# A nanobody against the helical face of a response regulator

A surface that mixes oily and charged side chains poses a chemical problem: a binder has to cover the nonpolar parts without leaving charges stranded away from water. Our target, a response regulator from Pseudomonadota (possibly just one domain of it), offers such a surface, with phenylalanine and leucine lying among acidic and basic residues.

Target sequence: MVLDDDPFVTDLVSRELRNASYRIRVANDVDAAFELLTCHQVGVVLSDQSMPKLTGTEFLGRVKQLYPQTVRLLFSAYRNFELATAAINLGAVHHFLTKPWNPNELNQLIAQAFTTHARMAWRSPACSNELALSLCRKAPTS

Starting nanobody: QVQLVETGGGLVQPGGSLRLSCTASGFPVKNYIMTWYRQAPGKQRELVAVITRKNDRTNYTDSVRGRFTISRDNTKNMVYLQMNSLKPEDTAVYYCNVLTSYSWGQGTQVTVSS

Here is the predicted structure of the unmutated complex.
């Protein structure tokens, strides 16, 4: 699942991953993302940091509690690097990717995340092949 | 004003059951993802259960899965937590909330002790 409030970002990520062996699901906001998580078997979440209601790190903290086998990735602008590093050190996220990104780096990170998911969820094979994306229709709030 | 009032806590022996109730005022619970949290003494508040807006799908933390059941009654504007097979480690103050809210009610105390 990819959660990002910028439709340009979610469209670009979807196009870069279109030939991947996994399904892409998109969420526009945190509520939509949680609906997808409860309705589908999501192996990997890529969440934007800057969102209304909950930040990406707050959202991923909740994912950790309810979906501990889902790999948690943060998608952050360069200016959020210290926040992203702190979130990894607190165990809220597994890894992060900075914007702008290299398409090869994105593909490698997602493939590595699914390898990690498979090791965590070997007893639960139904938690498998879905990446949920965010379709954001709201302008980011500062 | 928006308000959430938790009730139904109490003292219970290990293996016992309790049903918590959450009465919502000022908004319809059917339009929100509803949650239960708990906070044990000296611990951070932790998410326990979630119920979605559509199709009433649920999820739980591993420590309560199979023992606790979240439900809602949209007609009464209430959310419930049925707690079975209670353990001493379930001792906490329990809170209901909207998933995206940071406003907390008083909670209801659950104590599991022999």
């Amino acid at each position: 699942m990819v959660l990002d409030d910028d439709p340009f970002v979610t469209d670009l990520v979807s196009r870069e991953l279109r030939n991947a062996s996994y399904r892409i699901r998109v969420a526009n906001d945190v509520d939509a993302a949680f609906e997808l998580l409860t309705c589908h078997q999501v192996g990997v979440v890529l969440s934007d940091q800057s969102m209304p209601k909950l930040t990406g790190t707050e959202f991923l903290g909740r994912v950790k509690q309810l979906y501990p086998q889902t790999v948690r990735l943060l998608f952050s602008a360069y200016r959020n690097f210290e926040l992203a590093t702190a979130a990894i050190n607190l165990g809220a996220v597994h890894h992060f990717l900075t914007k702008p990104w290299n398409p090869n780096e994105l593909n490698q990170l997602i493939a590595q995340a699914f390898t990690t998911h498979a090791r965590m969820a070997w007893r639960s094979p139904a938690c498998s092949n879905e990446l949920a994306l965010s379709l954001c229709r709201k302008a980011p709030t500062s | 004003q928006v308000q959430l009032v938790e009730t139904g806590g109490g003292l219970v022996q290990p293996g016992g059951s309790l049903r918590l109730s959450c009465t919502a005022s000022g908004f319809p619970v059917k339009n929100y993802i509803m949650t239960w949290y708990r906070q044990a003494p000296g611990k951070q508040r932790e998410l326990v259960a979630v119920i979605t807006r559509k199709n009433d799908r649920t999820n739980y933390t591993d420590s309560v899965r199979g023992r606790f059941t979240i439900s809602r009654d949209n007609t009464k504007n209430m959310v419930y937590l049925q707690m079975n097979s209670l353990k001493p480690e379930d001792t906490a103050v329990y809170y209901c909330n909207v998933l995206t809210s940071y406003s907390w009610g008083q909670g209801t105390q659950v104590t599991v002790s022999s």

Both chains are numbered sequentially, not by an antibody scheme, and CDR1, CDR2 and CDR3 are the nanobody's binding loops. All structures and binding outcomes here are computer predictions, not measurements.

At the start, CDR1 and CDR2 lie against the target helix carrying Asp31, Glu35 and Thr38. The nanobody's framework meets target Arg62, Gln65 and Leu66, while CDR3 reaches Phe34, Lys53, Leu54 and Glu58. Each trial makes a swap or two in the reference, the best design so far.

## CDR2 and CDR3

Q: What does swapping asparagine 55 to glutamate in CDR2 do?

A: It is predicted to destabilize the complex. Asn55 has no steady contact with the target, yet the variant fails to settle into a reliable pose. The contacts don't explain this, and the starting design remains the reference.

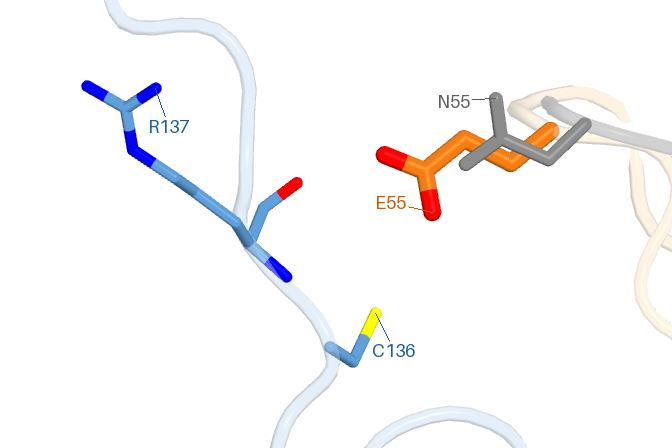
Asparagine 55 to glutamate, with the old side chain in gray, the new one in orange and target Cys136 and Arg137 in blue. Throughout, dashed lines are the polar contacts of just the one model drawn; the text goes by what most predictions agree on, which may be fewer bonds.

Q: And asparagine 59 to aspartate, further along CDR2?

A: The modelled interface improves, and this becomes the reference. Like asparagine, aspartate hydrogen-bonds to target Tyr67 and rests against it. It gives up a hydrogen bond to the backbone of target Leu66, while the backbone of nanobody Leu99 gains one to target Arg62. A carboxylate may be the better acceptor for the tyrosine hydroxyl, or the nanobody may simply sit a little better.

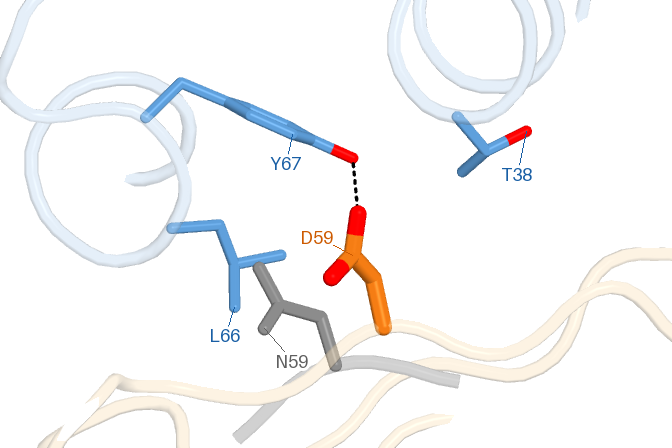
Asparagine 59 to aspartate, with target Thr38, Leu66 and Tyr67.

Q: What follows from threonine 100 to serine in CDR3?

A: The variant is predicted to bind worse and is set aside. Threonine leans on target Val30 and Lys53, whereas serine only grazes Asp31 and Lys53. Nanobody Tyr102 also loses a hydrogen bond to the Lys53 backbone. Threonine's extra methyl group probably helps seat the loop.

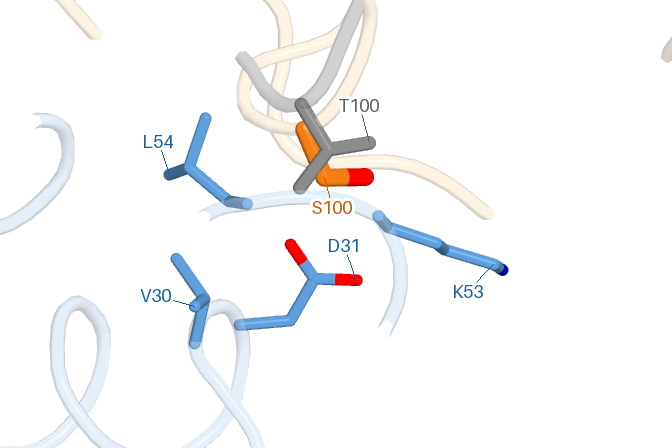
Threonine 100 to serine, with target Val30, Asp31, Lys53 and Leu54.

Q: How does aspartate 59 to tryptophan in CDR2 fare?

A: The modelled interface deteriorates sharply, so Asp59 stays. Aspartate fits against target Tyr67 and hydrogen-bonds to it, but the tryptophan variant has no dependable pose. Its large ring system may not fit this space.

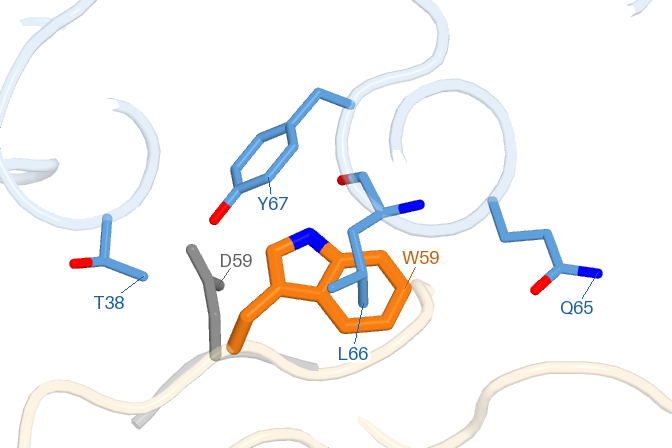
Aspartate 59 to tryptophan, laid onto the earlier design's pose, with target Thr38, Gln65, Leu66 and Tyr67.

Q: What about tyrosine 102 to histidine in CDR3?

A: This swap is predicted to stabilize the complex, and it joins Asp59 in the reference. Histidine keeps tyrosine's hydrogen bond and packing with target Glu58, but drops the contact with Leu54 and the hydrogen bond to the Lys53 backbone. Lost contacts hardly explain a gain, though the smaller ring may meet the carboxylate at a better angle.

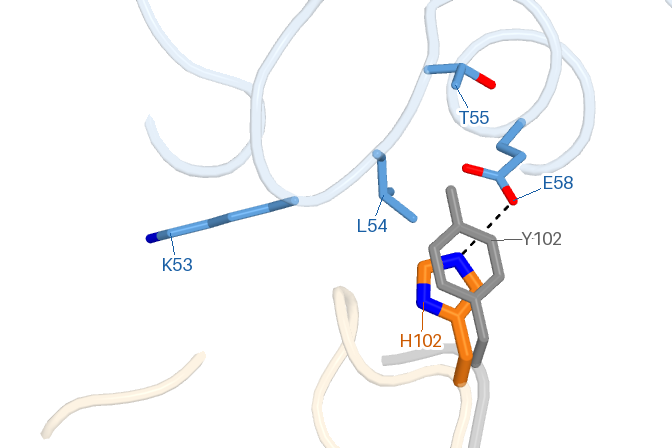
Tyrosine 102 to histidine, with target Lys53, Leu54, Thr55 and Glu58.

## The CDR2 turn and CDR1

Q: What happens with asparagine 55 to aspartate?

A: Predicted binding is essentially unchanged, and the reference stands. Neither side chain holds a steady contact with the target, so the added charge seems to have little to act on.

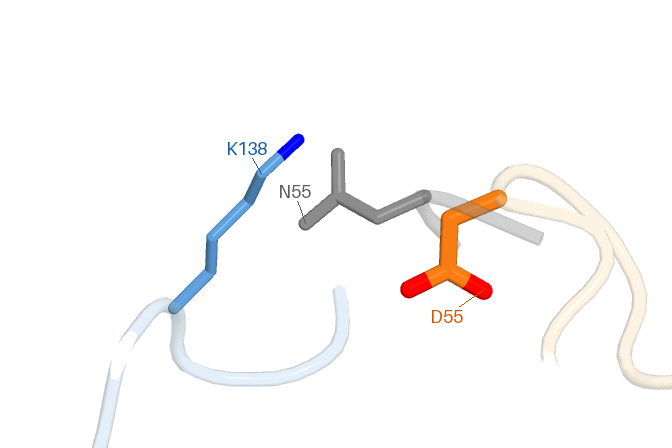
Asparagine 55 to aspartate, with target Lys138.

Q: What if asparagine 55 to glycine is paired with aspartate 59 to asparagine?

A: The pair is predicted to bind far worse and is dropped. Asn55 has no lasting contact to lose, while Asp59 engages target Tyr67; with both replaced, no clear pose emerges. Undoing the earlier gain at 59 may contribute, as may a floppier loop with glycine, but the two cannot be separated here.

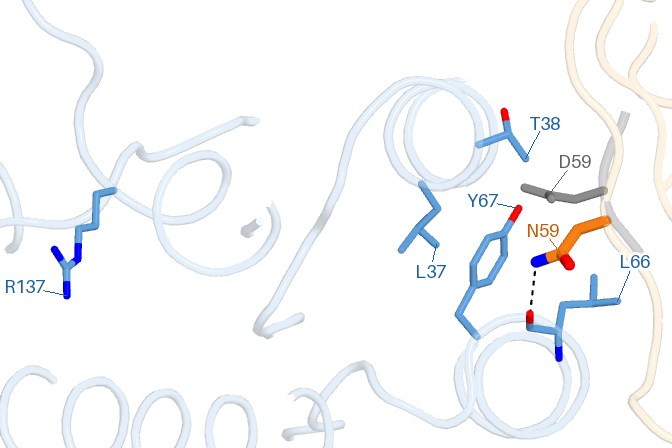
Aspartate 59 to asparagine, with target Leu37, Thr38, Leu66, Tyr67 and Arg137.

Q: How does asparagine 55 to glutamate behave now that Asp59 and His102 are present?

A: The modelled interface holds about level, and the reference keeps Asn55. Glutamate, like asparagine, finds no steady partner on the target. The same swap was unfavorable in the starting design, a reminder that a prediction belongs to the whole sequence it is made in.

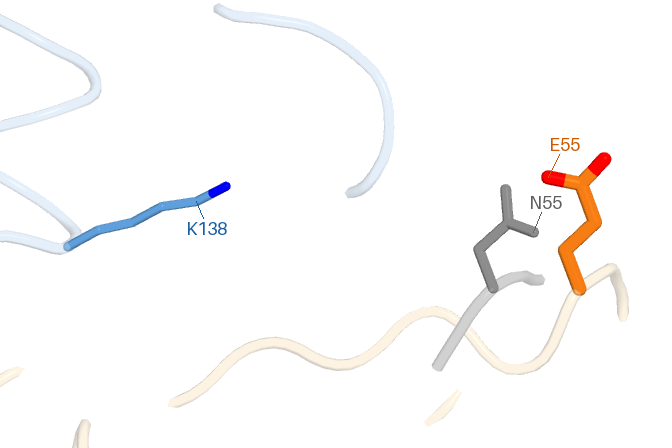
Asparagine 55 to glutamate, with target Lys138.

Q: In CDR1, what is the effect of isoleucine 33 to glutamine?

A: It is predicted to destabilize the complex severely, so Ile33 stays. Isoleucine lies against target Asp31 and Glu35. Glutamine still touches Asp31 and adds a hydrogen bond to its backbone, but loses Glu35, as does nanobody Thr52. Even beside acidic residues, the fit of a branched nonpolar side chain seems to be worth more than a new hydrogen bond.

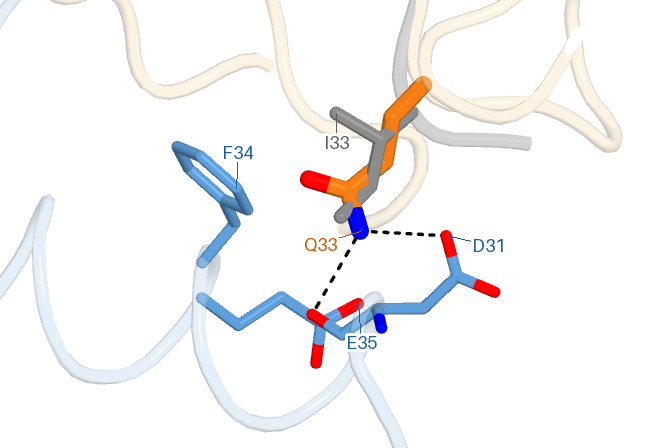
Isoleucine 33 to glutamine, with target Asp31, Phe34 and Glu35.

## The nonpolar patch and its polar rim

Q: What comes of asparagine 55 to glutamate together with leucine 99 to phenylalanine in CDR3?

A: The design is predicted to bind better, and both swaps enter the reference. Leucine touches target Phe34, while phenylalanine reaches Phe34, Leu54, Phe59 and Arg62, keeping the backbone hydrogen bond to Arg62. Nanobody Val50 also gains contact with Phe34, although nanobody Leu47 loses Arg62.

Glu55 merely brushes target Lys138, and on its own it made no real difference to the same reference. The gain therefore probably comes from the ring at 99 covering more of the nonpolar patch.

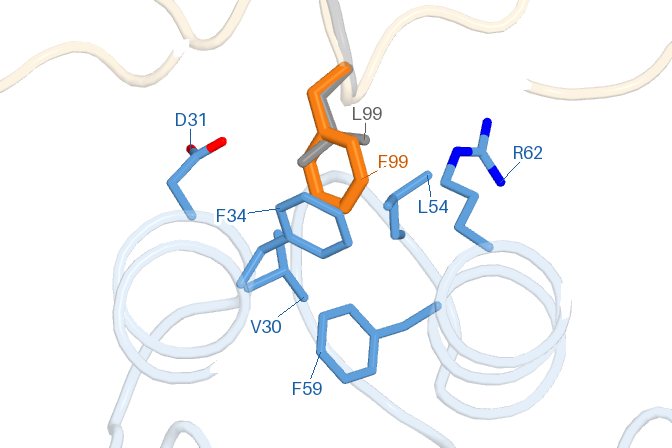
Leucine 99 to phenylalanine, with target Phe34, Leu54, Phe59 and Arg62.

Q: How about arginine 57 to tyrosine in CDR2, plus phenylalanine 99 to tyrosine?

A: The modelled interface deteriorates badly, and neither swap is kept. In the reference, Arg57 rests on target Cys39 and Cys136 and Phe99 covers the nonpolar patch; the variant has no trustworthy pose. Burying a hydroxyl at 99 could be costly, but either swap might be responsible.

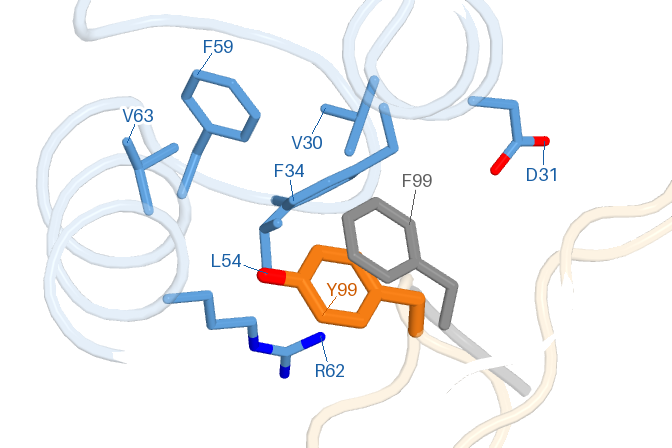
Phenylalanine 99 to tyrosine, with target Phe34, Leu54, Phe59, Arg62 and Val63.

Q: What do arginine 53 to asparagine in CDR2 and histidine 102 to lysine in CDR3 do together?

A: They are predicted to destabilize the complex, leaving the reference as it is. Arg53 packs against target Glu35 and holds it through a salt bridge and a backbone hydrogen bond, whereas asparagine scarcely reaches it. Lys102 replaces histidine's hydrogen bond to target Glu58 with a salt bridge, and the backbone of nanobody Ser101 gains a hydrogen bond to target Arg62. The loss at Glu35 may outweigh these additions, though lysine is not tested alone.

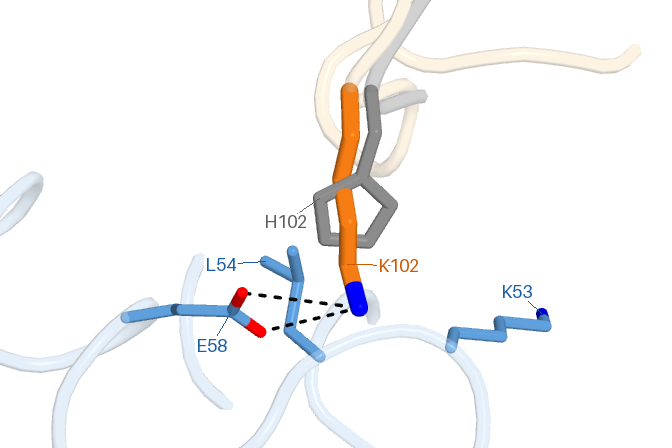
Histidine 102 to lysine, with target Lys53, Leu54 and Glu58.

Q: Where does aspartate 59 to phenylalanine lead?

A: To a design predicted to bind much worse, which is not kept. The ring touches target Thr38 and Tyr67 but cannot make aspartate's hydrogen bond. Other contacts vanish too: nanobody Leu47 no longer packs against target Gln65, nor Val50 against Leu66, nor Phe99 against Leu54. Together with the tryptophan result, this suggests that bulk at 59 pushes the surfaces out of alignment.

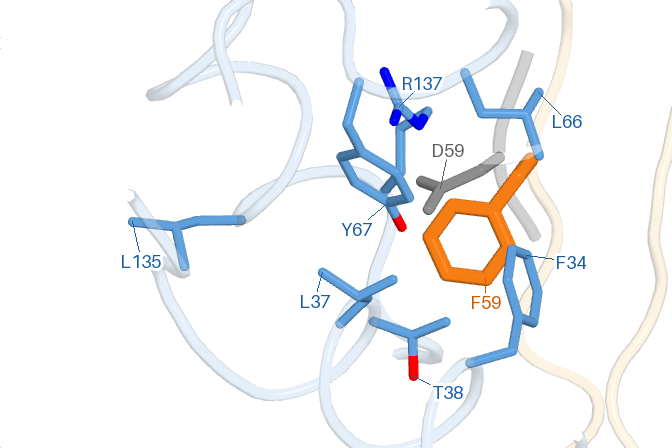
Aspartate 59 to phenylalanine, with target Phe34, Thr38, Leu66 and Tyr67.

Q: What results from arginine 53 to glutamate with aspartate 59 to asparagine?

A: The modelled interface deteriorates steeply, and both swaps are discarded. Glu53 keeps the backbone hydrogen bond to target Glu35, but the salt bridge gives way to two negative charges close together. Asn59 keeps the Tyr67 contacts and regains its bond to the target Leu66 backbone, and nanobody Arg57 picks up target Thr38. Repulsion is a plausible cause, but asparagine already fared worse than aspartate at 59, so both may contribute.

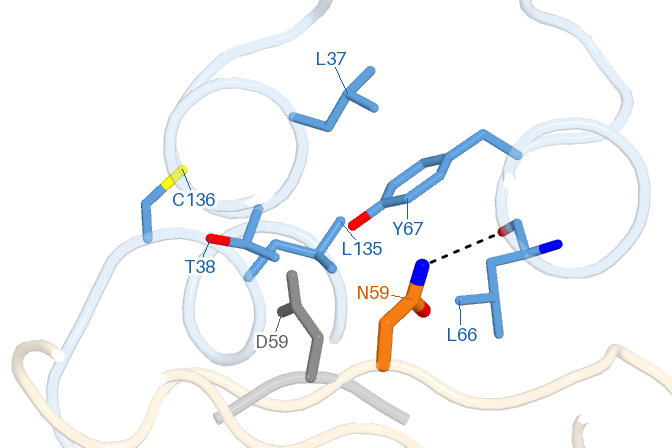
Aspartate 59 to asparagine, with target Leu37, Thr38, Leu66 and Tyr67.

Q: And phenylalanine 99 to lysine?

A: A large loss of stability is predicted, so Phe99 stays. The ring's packing against target Phe34, Leu54, Phe59 and Arg62 goes, and no convincing pose takes its place. Lysine would presumably bring a positive charge into an oily patch that already has an arginine at its edge.

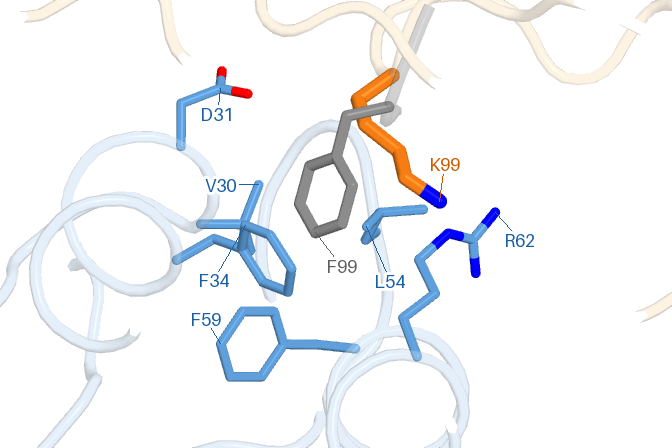
Phenylalanine 99 to lysine, laid onto the earlier design's pose, with target Phe34, Leu54, Phe59 and Arg62.

Q: What does arginine 53 to tyrosine do by itself?

A: It is predicted to bind worse, and Arg53 is retained. The backbone hydrogen bond to target Glu35 survives, but the salt bridge and packing do not. Nanobody Ile33 also loses Glu35, while nanobody Arg57 gains target Thr38. This single swap supports the idea that Glu35 favors a long, positively charged partner.

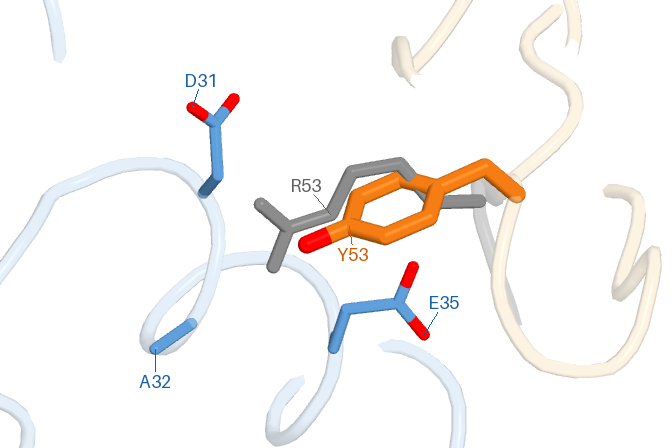
Arginine 53 to tyrosine, with target Asp31, Ala32 and Glu35.

## The target's tail and the CDR3 patch

Q: What changes with arginine 57 to phenylalanine?

A: Predicted binding stays about the same, so the reference keeps Arg57. Phenylalanine retains the contacts with target Cys39 and Cys136 and adds Arg137 and Lys138 in the C-terminal tail. Nanobody Ile51 now touches target Ala139, and nanobody Asp56 and Thr58 form backbone-to-backbone hydrogen bonds with Ala139 and Arg137, respectively. The extra contacts bring no clear gain, perhaps because pinning down a flexible tail has its own cost.

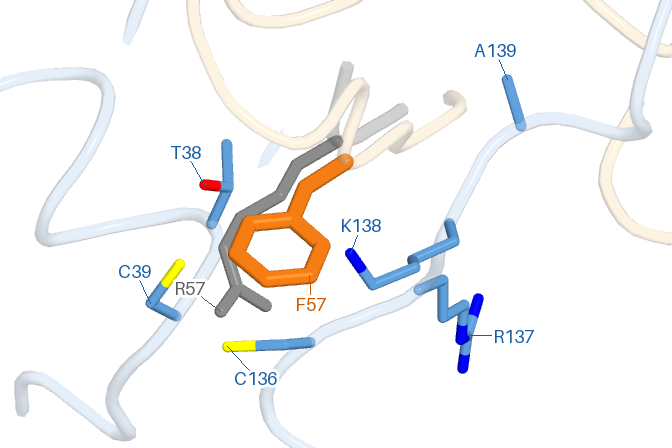
Arginine 57 to phenylalanine, with target Cys39, Cys136, Arg137, Lys138 and Ala139.

Q: How does phenylalanine 99 to tyrosine fare alongside threonine 100 to leucine?

A: The pair is predicted to destabilize the complex strongly and is not adopted. Phe99 on the nonpolar patch and Thr100 against target Lys53 and Leu54 are both replaced, and the pose becomes uncertain. Both designs containing Tyr99 fare this way, which casts suspicion on its hydroxyl, though each carries a second swap.

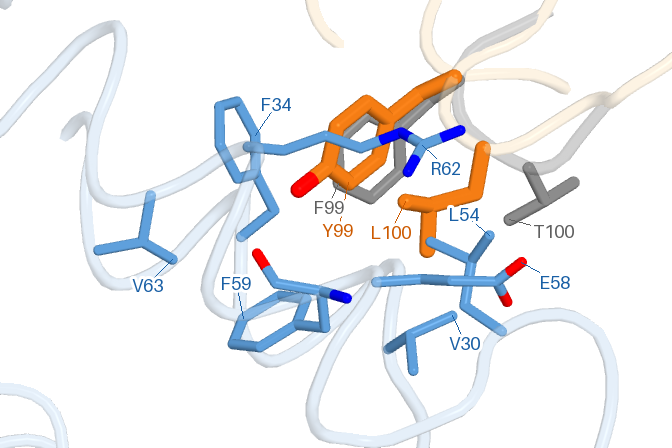
Phenylalanine 99 to tyrosine and threonine 100 to leucine, laid onto the earlier design's pose, with target Val30, Phe34, Leu54, Phe59 and Arg62.

## The whole interface

The best design carries asparagine 55 to glutamate, asparagine 59 to aspartate, leucine 99 to phenylalanine and tyrosine 102 to histidine. It is predicted to bind far better than the start, with moderate confidence in the modelled interface.

Final nanobody: QVQLVETGGGLVQPGGSLRLSCTASGFPVKNYIMTWYRQAPGKQRELVAVITRKEDRTDYTDSVRGRFTISRDNTKNMVYLQMNSLKPEDTAVYYCNVFTSHSWGQGTQVTVSS

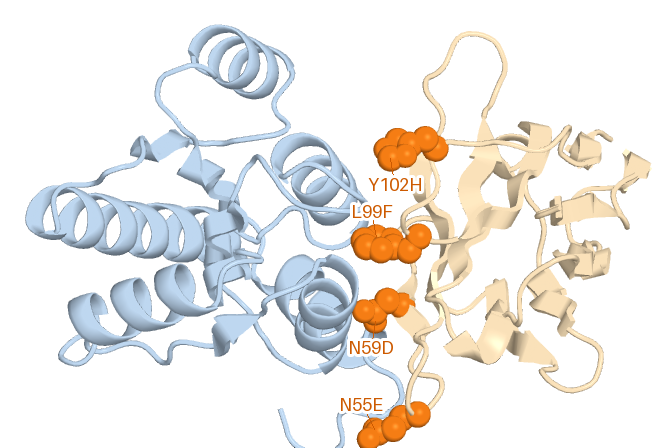
The final complex, with the target in pale blue, the nanobody in pale orange and the side chains that differ from the start as orange spheres.

So what does this target want? The predictions favor a nonpolar aromatic ring at nanobody position 99, over target Phe34, Leu54 and Phe59, with threonine rather than serine next door at 100. Around that center they favor isoleucine at 33 against target Asp31 and Glu35, arginine at 53 to pair with Glu35, a small acidic residue at 59 for Tyr67, and histidine over tyrosine at 102 for Glu58.

Nanobody Tyr37, Leu47 and Val50 add contacts along target Arg62, Gln65 and Leu66, and Thr52 meets Glu35 and Thr38, but their preferences are untested. Positions 55 and 57 look more tolerant, although that can depend on the rest of the sequence.

The predictions argue against bulky rings at 59, glutamine at 33, removing or reversing the charge at 53, and lysine or, less certainly, tyrosine at 99.